The target is a bacterial acetyltransferase of the GNAT family. Its site spans strand residues within D16–T22 and H36–V39, the loop from S40 to R44, and C71–Y73 at the start of a helix.

Target sequence: MIQQNENGFSYLKGADILGEITFVPLASEQQIIADHTYVSPAARGQGIAKQLLDALAAYARENQVKIVPQCSYVQSMFDRHAEKYRDVIAGN

The binder is a 116-residue nanobody with this starting sequence: EVKLVESGGGLVQPGGSLRLSCAASGSRTGFYAMGWYRQTPGKQRDLVADIISSGATRYGDSVKGRFTISRDNTKNTVYLQMNSLKPEDTAVYYCYGQYNILDVYWGQGTQVTVSS

Computed backbone of the complex, before any changes:
Amino acid sequence: MIQQNENGFSYLKGADILGEITFVPLASEQQIIADHTYVSPAARGQGIAKQLLDALAAYARENQVKIVPQCSYVQSMFDRHAEKYRDVIAGN
Amino acid sequence: EVKLVESGGGLVQPGGSLRLSCAASGSRTGFYAMGWYRQTPGKQRDLVADIISSGATRYGDSVKGRFTISRDNTKNTVYLQMNSLKPEDTAVYYCYGQYNILDVYWGQGTQVTVSS
């Protein structure tokens, strides 16, 4: 299940953290930098990273901030699915 | 290039102990997750233990209570203390480091053999 943390979201299964997405706030810019996306190698292929990114996107919409895709996974997802994330992508 | 170098493997008697080390070097360090998988011939790699940047740990069921993972972020190094070793622990142990989901790196492996 996905749990919000101070600077990110974790995907939990019982006591185990199977994945996490983190960000660094840039309050003066109304932006957050998505800097890491982790999924345990044993849990890959189960859509965990996409669920974490979707949670971060919802957070950005709720807080009216934009996401700077520093993490390579987030960059790739923003490139491939621009229509879905356009409203939360920083810059243009 | 990123490089992971394992050390500390070898031959040990049942009930003995070994401590594995894996040092990360190269153009990208500061891995979010580091850990160990092991592999016996003809089988897939199995999780032994890993540790993420928050300090949270995860262990494979067969090693829980006997193995302890730790990391030193200032040295970009992960350690695996293996106690109460059994013949079933015989395998090649692979260090891994993960910066992001798309940036996963593996070491070349170190042999651990537990035999009388």
């Amino acid at each position: 299940m996905i749990q919000q943390n101070e600077n990110g979201f974790s995907y939990l299964k019982g006591a185990d953290i199977l994945g996490e997405i983190t960000f660094v706030p840039l309050a003066s810019e109304q932006q957050i930098i998505a800097d890491h996306t982790y999924v345990s190698p044993a849990a890959r292929g189960q859509g965990i990273a996409k669920q974490l990114l979707d949670a971060l996107a919802a957070y950005a919409r709720e807080n009216q901030v934009k996401i700077v895709p520093q993490c390579s996974y987030v960059q790739s997802m923003f490139d491939r699915h621009a229509e879905k994330y356009r409203d939360v992508i920083a810059g243009n | 290039e990123v490089k992971l170098v394992e050390s500390g493997g070898g031959l040990v008697q049942p009930g003995g102990s070994l401590r594995l080390s894996c040092a990360a070097s190269g153009s990208r360090t500061g891995f979010y997750a580091m850990g160990w998988y092991r592999q016996t011939p003809g089988k897939q790699r199995d999780l032994v233990a890993d540790i993420i940047s928050s300090g949270a740990t995860r262990y494979g069921d067969s090693v829980k209570g006997r193995f302890t993972i730790s990391r030193d972020n200032t040295k970009n190094t992960v350690y695996l203390q293996m106690n109460s070793l059994k013949p079933e622990d015989t395998a090649v142990y692979y260090c891994y480091g993960q910066y992001n989901i798309l940036d996963v790196y593996w070491g070349q492996g170190t042999q651990v053999t537990v035999s009388s």

All structures and effects come from computation, not from experiment. Numbering is sequential along each chain and follows no antibody scheme. Mutated residues belong to the binder, and their contact partners to the target. The starting design is the first lead.

## Mutant 1

Y32→F + I101→V + V104→D alters CDR1 and CDR3. Y32 hydrogen-bonds to E20 and contacts H36 and Y38. I101 pairs with the T37 backbone and contacts V39, R44 and Y73, while V104 grazes R44.

Predicted affinity increases, and this mutant becomes the current lead. D104 forms a salt bridge with R44, F32 trades its hydrogen bond for contact with T22, and V101 keeps isoleucine's contacts. Binder W106 gains P41, while binder D103 loses its bond to S72. The new charge pair plausibly helps, though it is not tested alone.

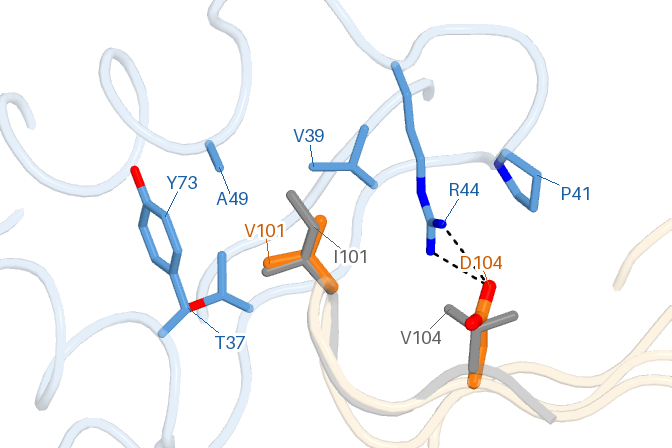
I101→V and V104→D, with old side chains gray, new ones orange and target residues, including T37, V39, R44 and Y73, blue. Here and below, any dashes link polar atoms that lie close in one sampled model; the discussion ignores those that don't recur across predictions.

## Mutant 2

In R58→L + L102→G, the CDR2 arginine lies against D16 and L18 and hydrogen-bonds to S40. L102, in CDR3, rests on Y73.

The mutant is predicted to bind much more tightly and becomes the current lead. L58 keeps D16 and L18, and G102 only brushes R44. Binder D50 takes up a bond to S40, binder L47 gains A42 and binder I52 gains E20, though binder V101 loses its R44 bond. Leucine probably suits the nonpolar surface near L18, but glycine's flexibility may also contribute.

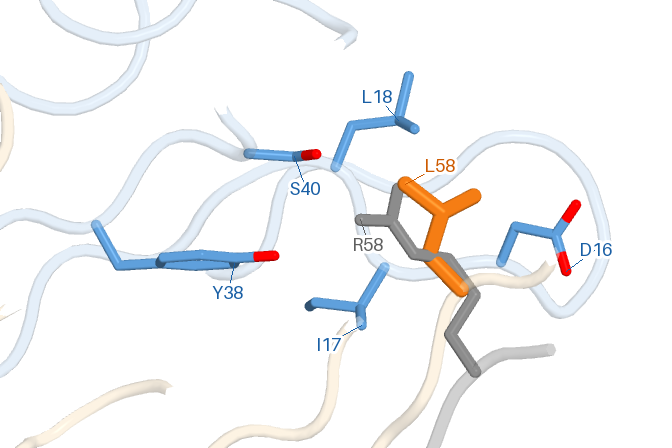
R58→L beside target D16, I17, L18 and S40.

## Mutant 3

F32→H + I52→L changes two neighbours of target Y38. F32 also touches T22 and H36, and I52 touches I17 and E20.

Predicted affinity decreases, so the current lead stays. H32 hydrogen-bonds to E20 but leaves T22 and Y38. L52 loses I17, as do binder A56 and T57, the latter giving up a backbone hydrogen bond. One polar bond seemingly cannot repay the lost packing and strand pairing.

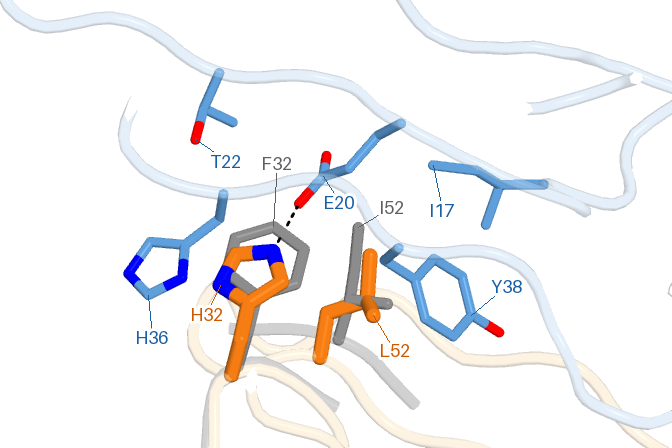
F32→H and I52→L with target I17, E20, T22, H36 and Y38.

## Mutant 4

D50→E + Y99→K replaces a CDR2 aspartate that hydrogen-bonds to Y38 and S40, and a CDR3 tyrosine whose backbone bonds to H36.

This mutant is predicted to bind more tightly and takes over as the current lead. E50 keeps both bonds and adds packing against S40, whereas K99 scarcely reaches H36. Binder Y37 loses packing with A42, and binder N100 with C71. Glutamate's longer reach may help, but the contacts explain the gain only partly.

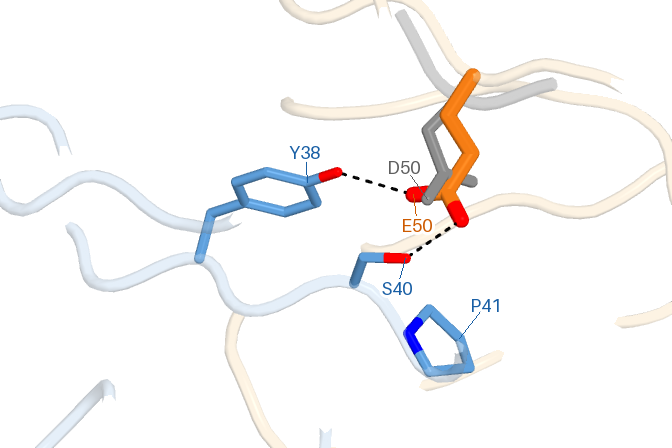
D50→E near target Y38, S40 and P41.

## Mutant 5

N100→I + V101→S falls in CDR3. N100 hydrogen-bonds to S72 and the T37 backbone. V101 pairs with that backbone and nestles among T37, V39 and Y73.

Predicted affinity decreases sharply, no reliable complex emerges, and the lead is kept. Isoleucine cannot make asparagine's side-chain bonds, and serine offers little nonpolar surface, so either could unseat the loop.

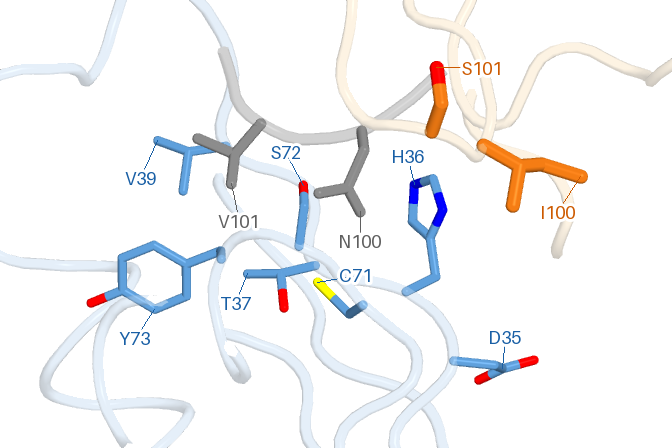
N100→I and V101→S, overlaid on the current lead's pose, with target T37, V39, S72 and Y73.

## Mutant 6

Three positions change in F32→L + E50→M + T57→L. F32 covers E20, T22, H36 and Y38, E50 bonds to Y38 and S40, and T57 pairs with the I17 backbone.

The mutant is predicted to bind far more weakly, with no dependable placement, and is dropped. Methionine cannot reproduce the carboxylate's hydrogen bonds and leucine lacks a flat ring, but the causes cannot be separated.

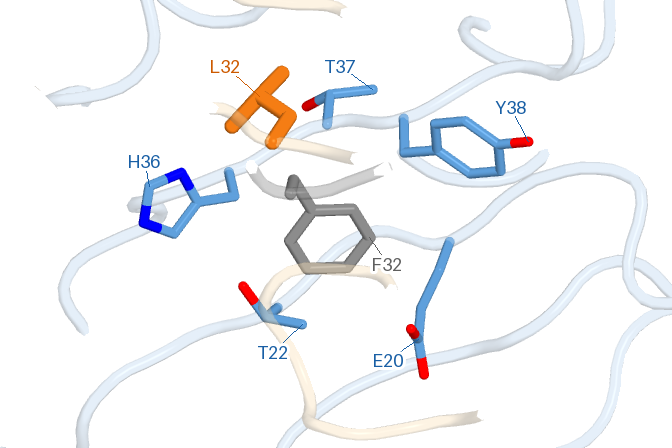
F32→L with target E20, T22, H36 and Y38.

## Mutant 7

I52→Y + L58→I alters two CDR2 contacts with I17. I52 also meets E20 and Y38, and L58 meets D16 and L18.

A large decrease in predicted affinity leaves the lead in place, and the binding mode is uncertain. A bulkier ring at 52 or branching nearer the backbone at 58 may spoil the fit along the strand.

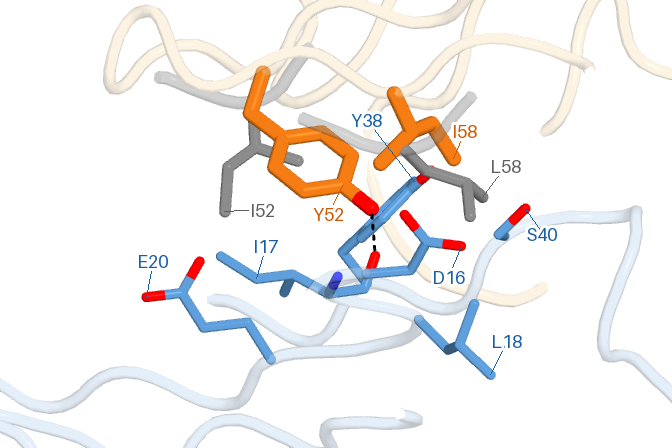
I52→Y and L58→I beside target D16, I17, L18, E20 and Y38.

## Mutant 8

E50→D + N100→R + D104→Y replaces three polar contacts: E50 with Y38 and S40, N100 with T37 and S72, and D104 with R44.

Predicted affinity decreases steeply, without a trustworthy pose, and the mutant is discarded. Earlier leads accommodate D50, so suspicion falls more on the bulky R100 and the removal of the acid opposite R44.

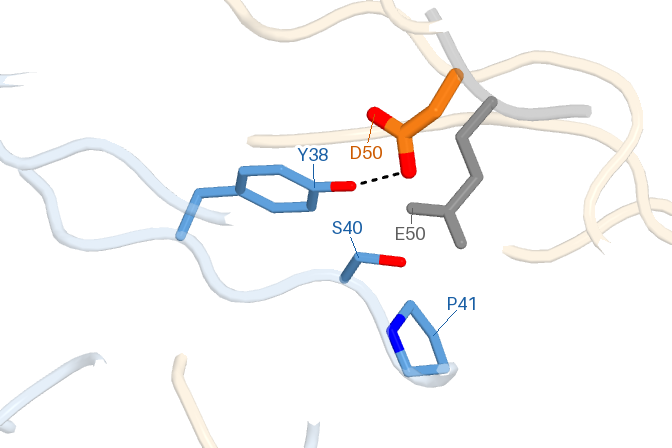
E50→D with target Y38, S40 and P41.

## Mutant 9

F32→S + E50→K exchanges the ring lying over H36 and Y38 and the acid bonded to Y38 and S40.

The mutant is predicted to bind much more weakly and cannot be placed with confidence, so the lead stands. Serine probably leaves the ring's space unfilled, and lysine cannot accept hydrogen bonds from the two target hydroxyls.

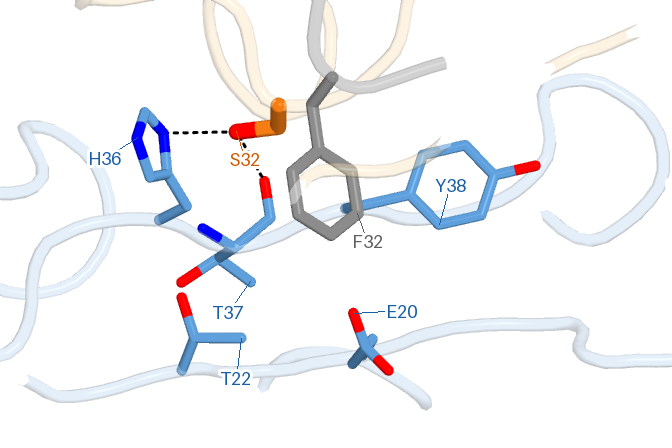
F32→S near target E20, T22, H36 and Y38.

## Mutant 10

In A33→V + E50→Y + Y59→H, A33 sits against Y38, E50 bonds to Y38 and S40, and Y59 lightly touches D16.

Predicted affinity decreases greatly, and the lead is retained. No convincing structure is available to inspect, but two larger side chains may crowd target Y38.

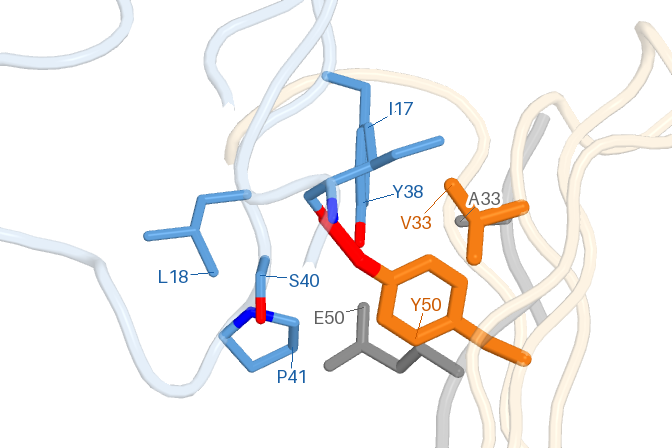
E50→Y and A33→V around target Y38 and S40.

## Mutant 11

E50→D + L58→G + Y96→D shortens three side chains. E50 engages Y38 and S40, L58 spans D16–L18, and Y96 rests against P41.

The mutant is predicted to bind far more weakly and is set aside. D50 keeps both hydrogen bonds, but G58 and D96 hardly reach their partners, and binder Y37 loses its bond to A42. New bonds from binder Y59 to D16 and binder Q98 to R44 apparently cannot offset the lost packing.

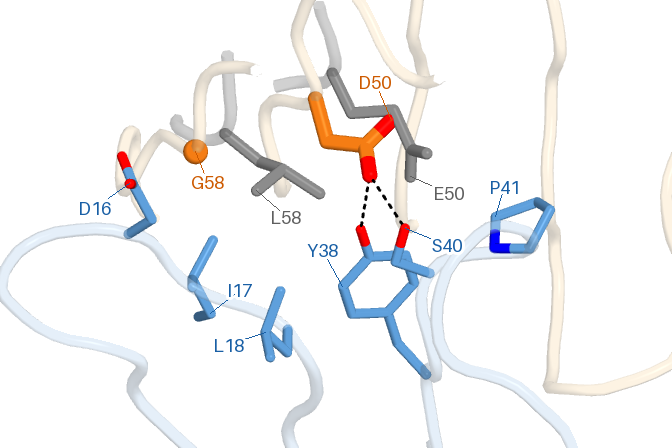
E50→D and L58→G with target D16, I17, L18, Y38 and S40.

## Mutant 12

L58→Q + Y96→Q puts glutamine in place of the leucine on D16–L18 and the tyrosine on P41.

Predicted affinity decreases markedly, and the lead is unchanged. Q96 still touches P41, but Q58 leaves the strand to bond with S40. Binder A56 and T57 lose I17, and binder K64 loses a salt bridge to D16. Despite added CDR3 contacts with C71 and R44, this suggests that leucine helps hold CDR2 against the strand.

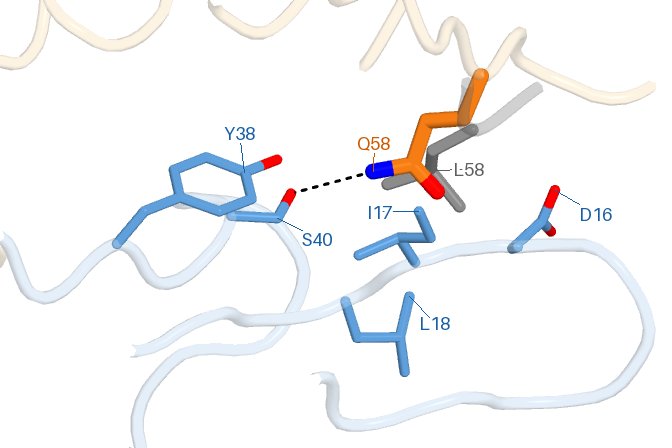
L58→Q beside target D16, I17, L18 and S40.

## Mutant 13

T57→L + L58→G changes adjacent residues, the first paired with the I17 backbone and the second lying across D16–L18.

This mutant is predicted to bind much more weakly and is not kept. L57 preserves the backbone bond, while G58 only skims D16 and I17. The missing side chain at 58 is the likelier cause.

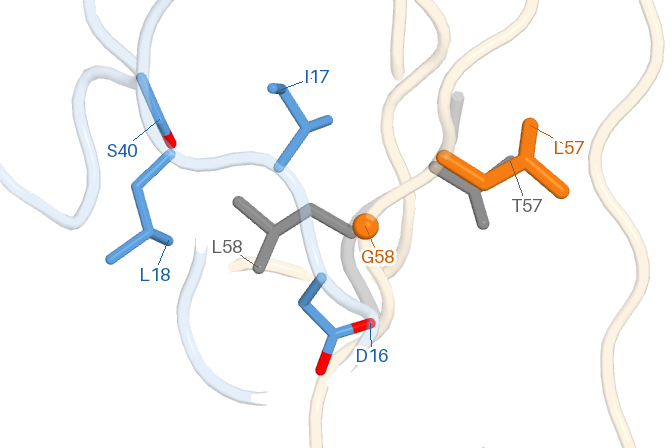
L58→G and T57→L along target D16, I17 and L18.

## Mutant 14

F32→Y + E50→D restores two starting residues. F32 contacts E20, T22, H36 and Y38, and E50 bonds to Y38 and S40.

Predicted affinity decreases substantially, so the lead remains. Y32 bonds to E20 but loses T22, and D50 bonds only to S40. Binder T57 and L58 release I17 and binder Y37 loses A42, although binder Y96 gains R44 and binder N100 gains C71. These conservative changes may together shift the binder's seating.

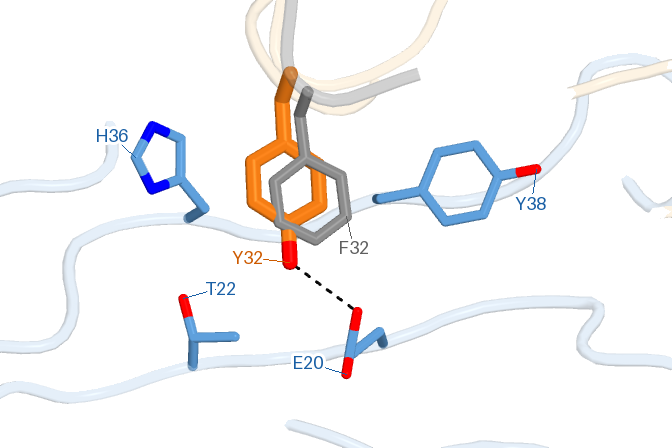
F32→Y with target E20, T22, H36 and Y38.

## Mutant 15

L58→W + V101→T replaces the leucine across D16–L18 and the valine among T37, V39 and Y73.

The mutant is predicted to bind far more weakly, its pose is unresolved, and the lead is kept. Tryptophan may be too large, and threonine brings a hydroxyl into a largely nonpolar niche.

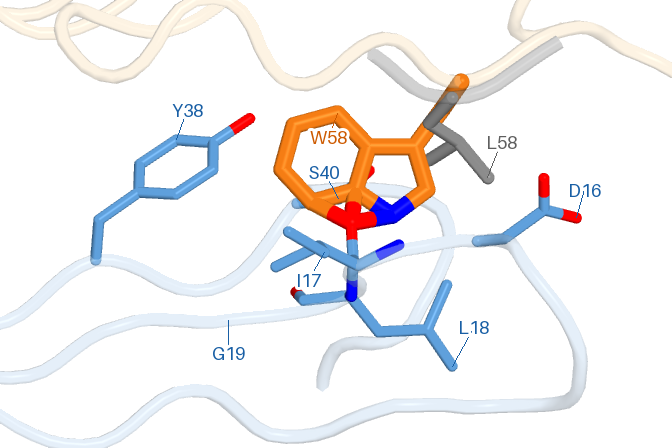
L58→W near target D16, I17, L18 and Y38.

## Mutant 16

In I52→Y + K99→E, the isoleucine contacts I17, E20 and Y38, while the lysine just grazes H36.

Predicted affinity decreases strongly, and the mutant is rejected. Y52 touches I17 and Y38 and bonds to the I17 backbone, but binder T57 and L58 lose I17 and binder F32 loses T22. E99 stays peripheral, and binder N100 gains a bond to H36. The ring probably displaces CDR2, though the charge reversal may also matter.

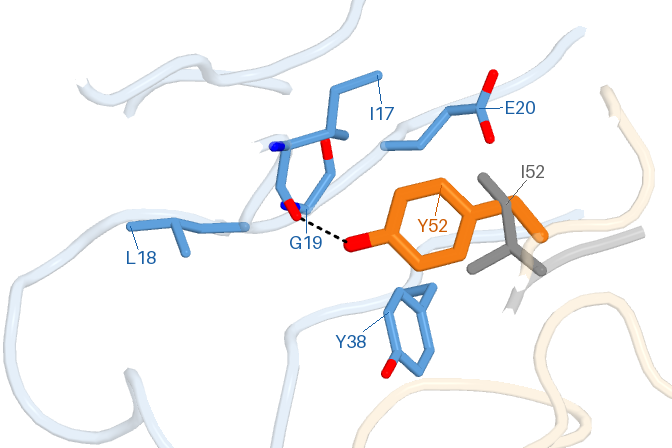
I52→Y with target I17, L18, E20 and Y38.

## What the predictions favor

The best design is mutant 4, which is predicted to bind much more tightly than the starting design, with a confidently modelled interface. It carries Y32→F + D50→E + R58→L + Y99→K + I101→V + L102→G + V104→D.

Final sequence: EVKLVESGGGLVQPGGSLRLSCAASGSRTGFFAMGWYRQTPGKQRDLVAEIISSGATLYGDSVKGRFTISRDNTKNTVYLQMNSLKPEDTAVYYCYGQKNVGDDYWGQGTQVTVSS

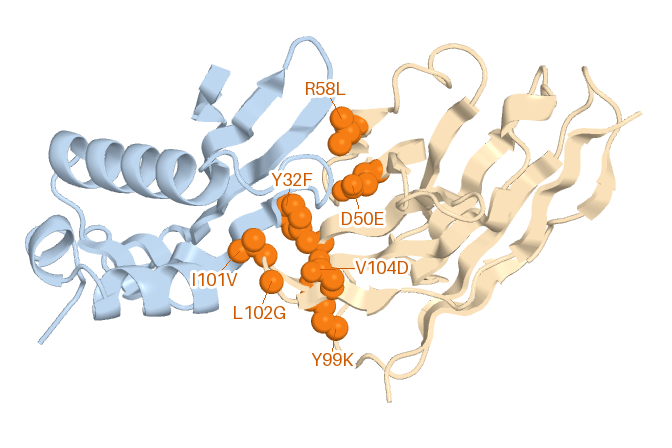
The final complex, with the target pale blue, the binder pale orange and side chains that differ from the start as orange spheres.

Since mutations always come in groups, preferences at single positions are inferences. The predictions favor backbone pairing at two target strands, from binder T57 to I17 and binder V101 to T37, supported by medium-sized nonpolar side chains: I52 and L58 around I17, and V101 against V39 and Y73. Target Y38 is best surrounded by binder F32, a small A33, Q98 and an E50 that also bonds to S40. Binder Y37 and Y96 cover P41, N100 bridges T37 and S72, and the charges of D104 and K64 complement target R44 and D16.

The predictions disfavor combinations that put a bulky ring at binder 52 or 58, a polar residue or glycine at 58, a polar residue at 101, or anything but an acid at 50. They also disfavor trading the packing of F32 or the strand pairing at target I17 for an extra side-chain hydrogen bond.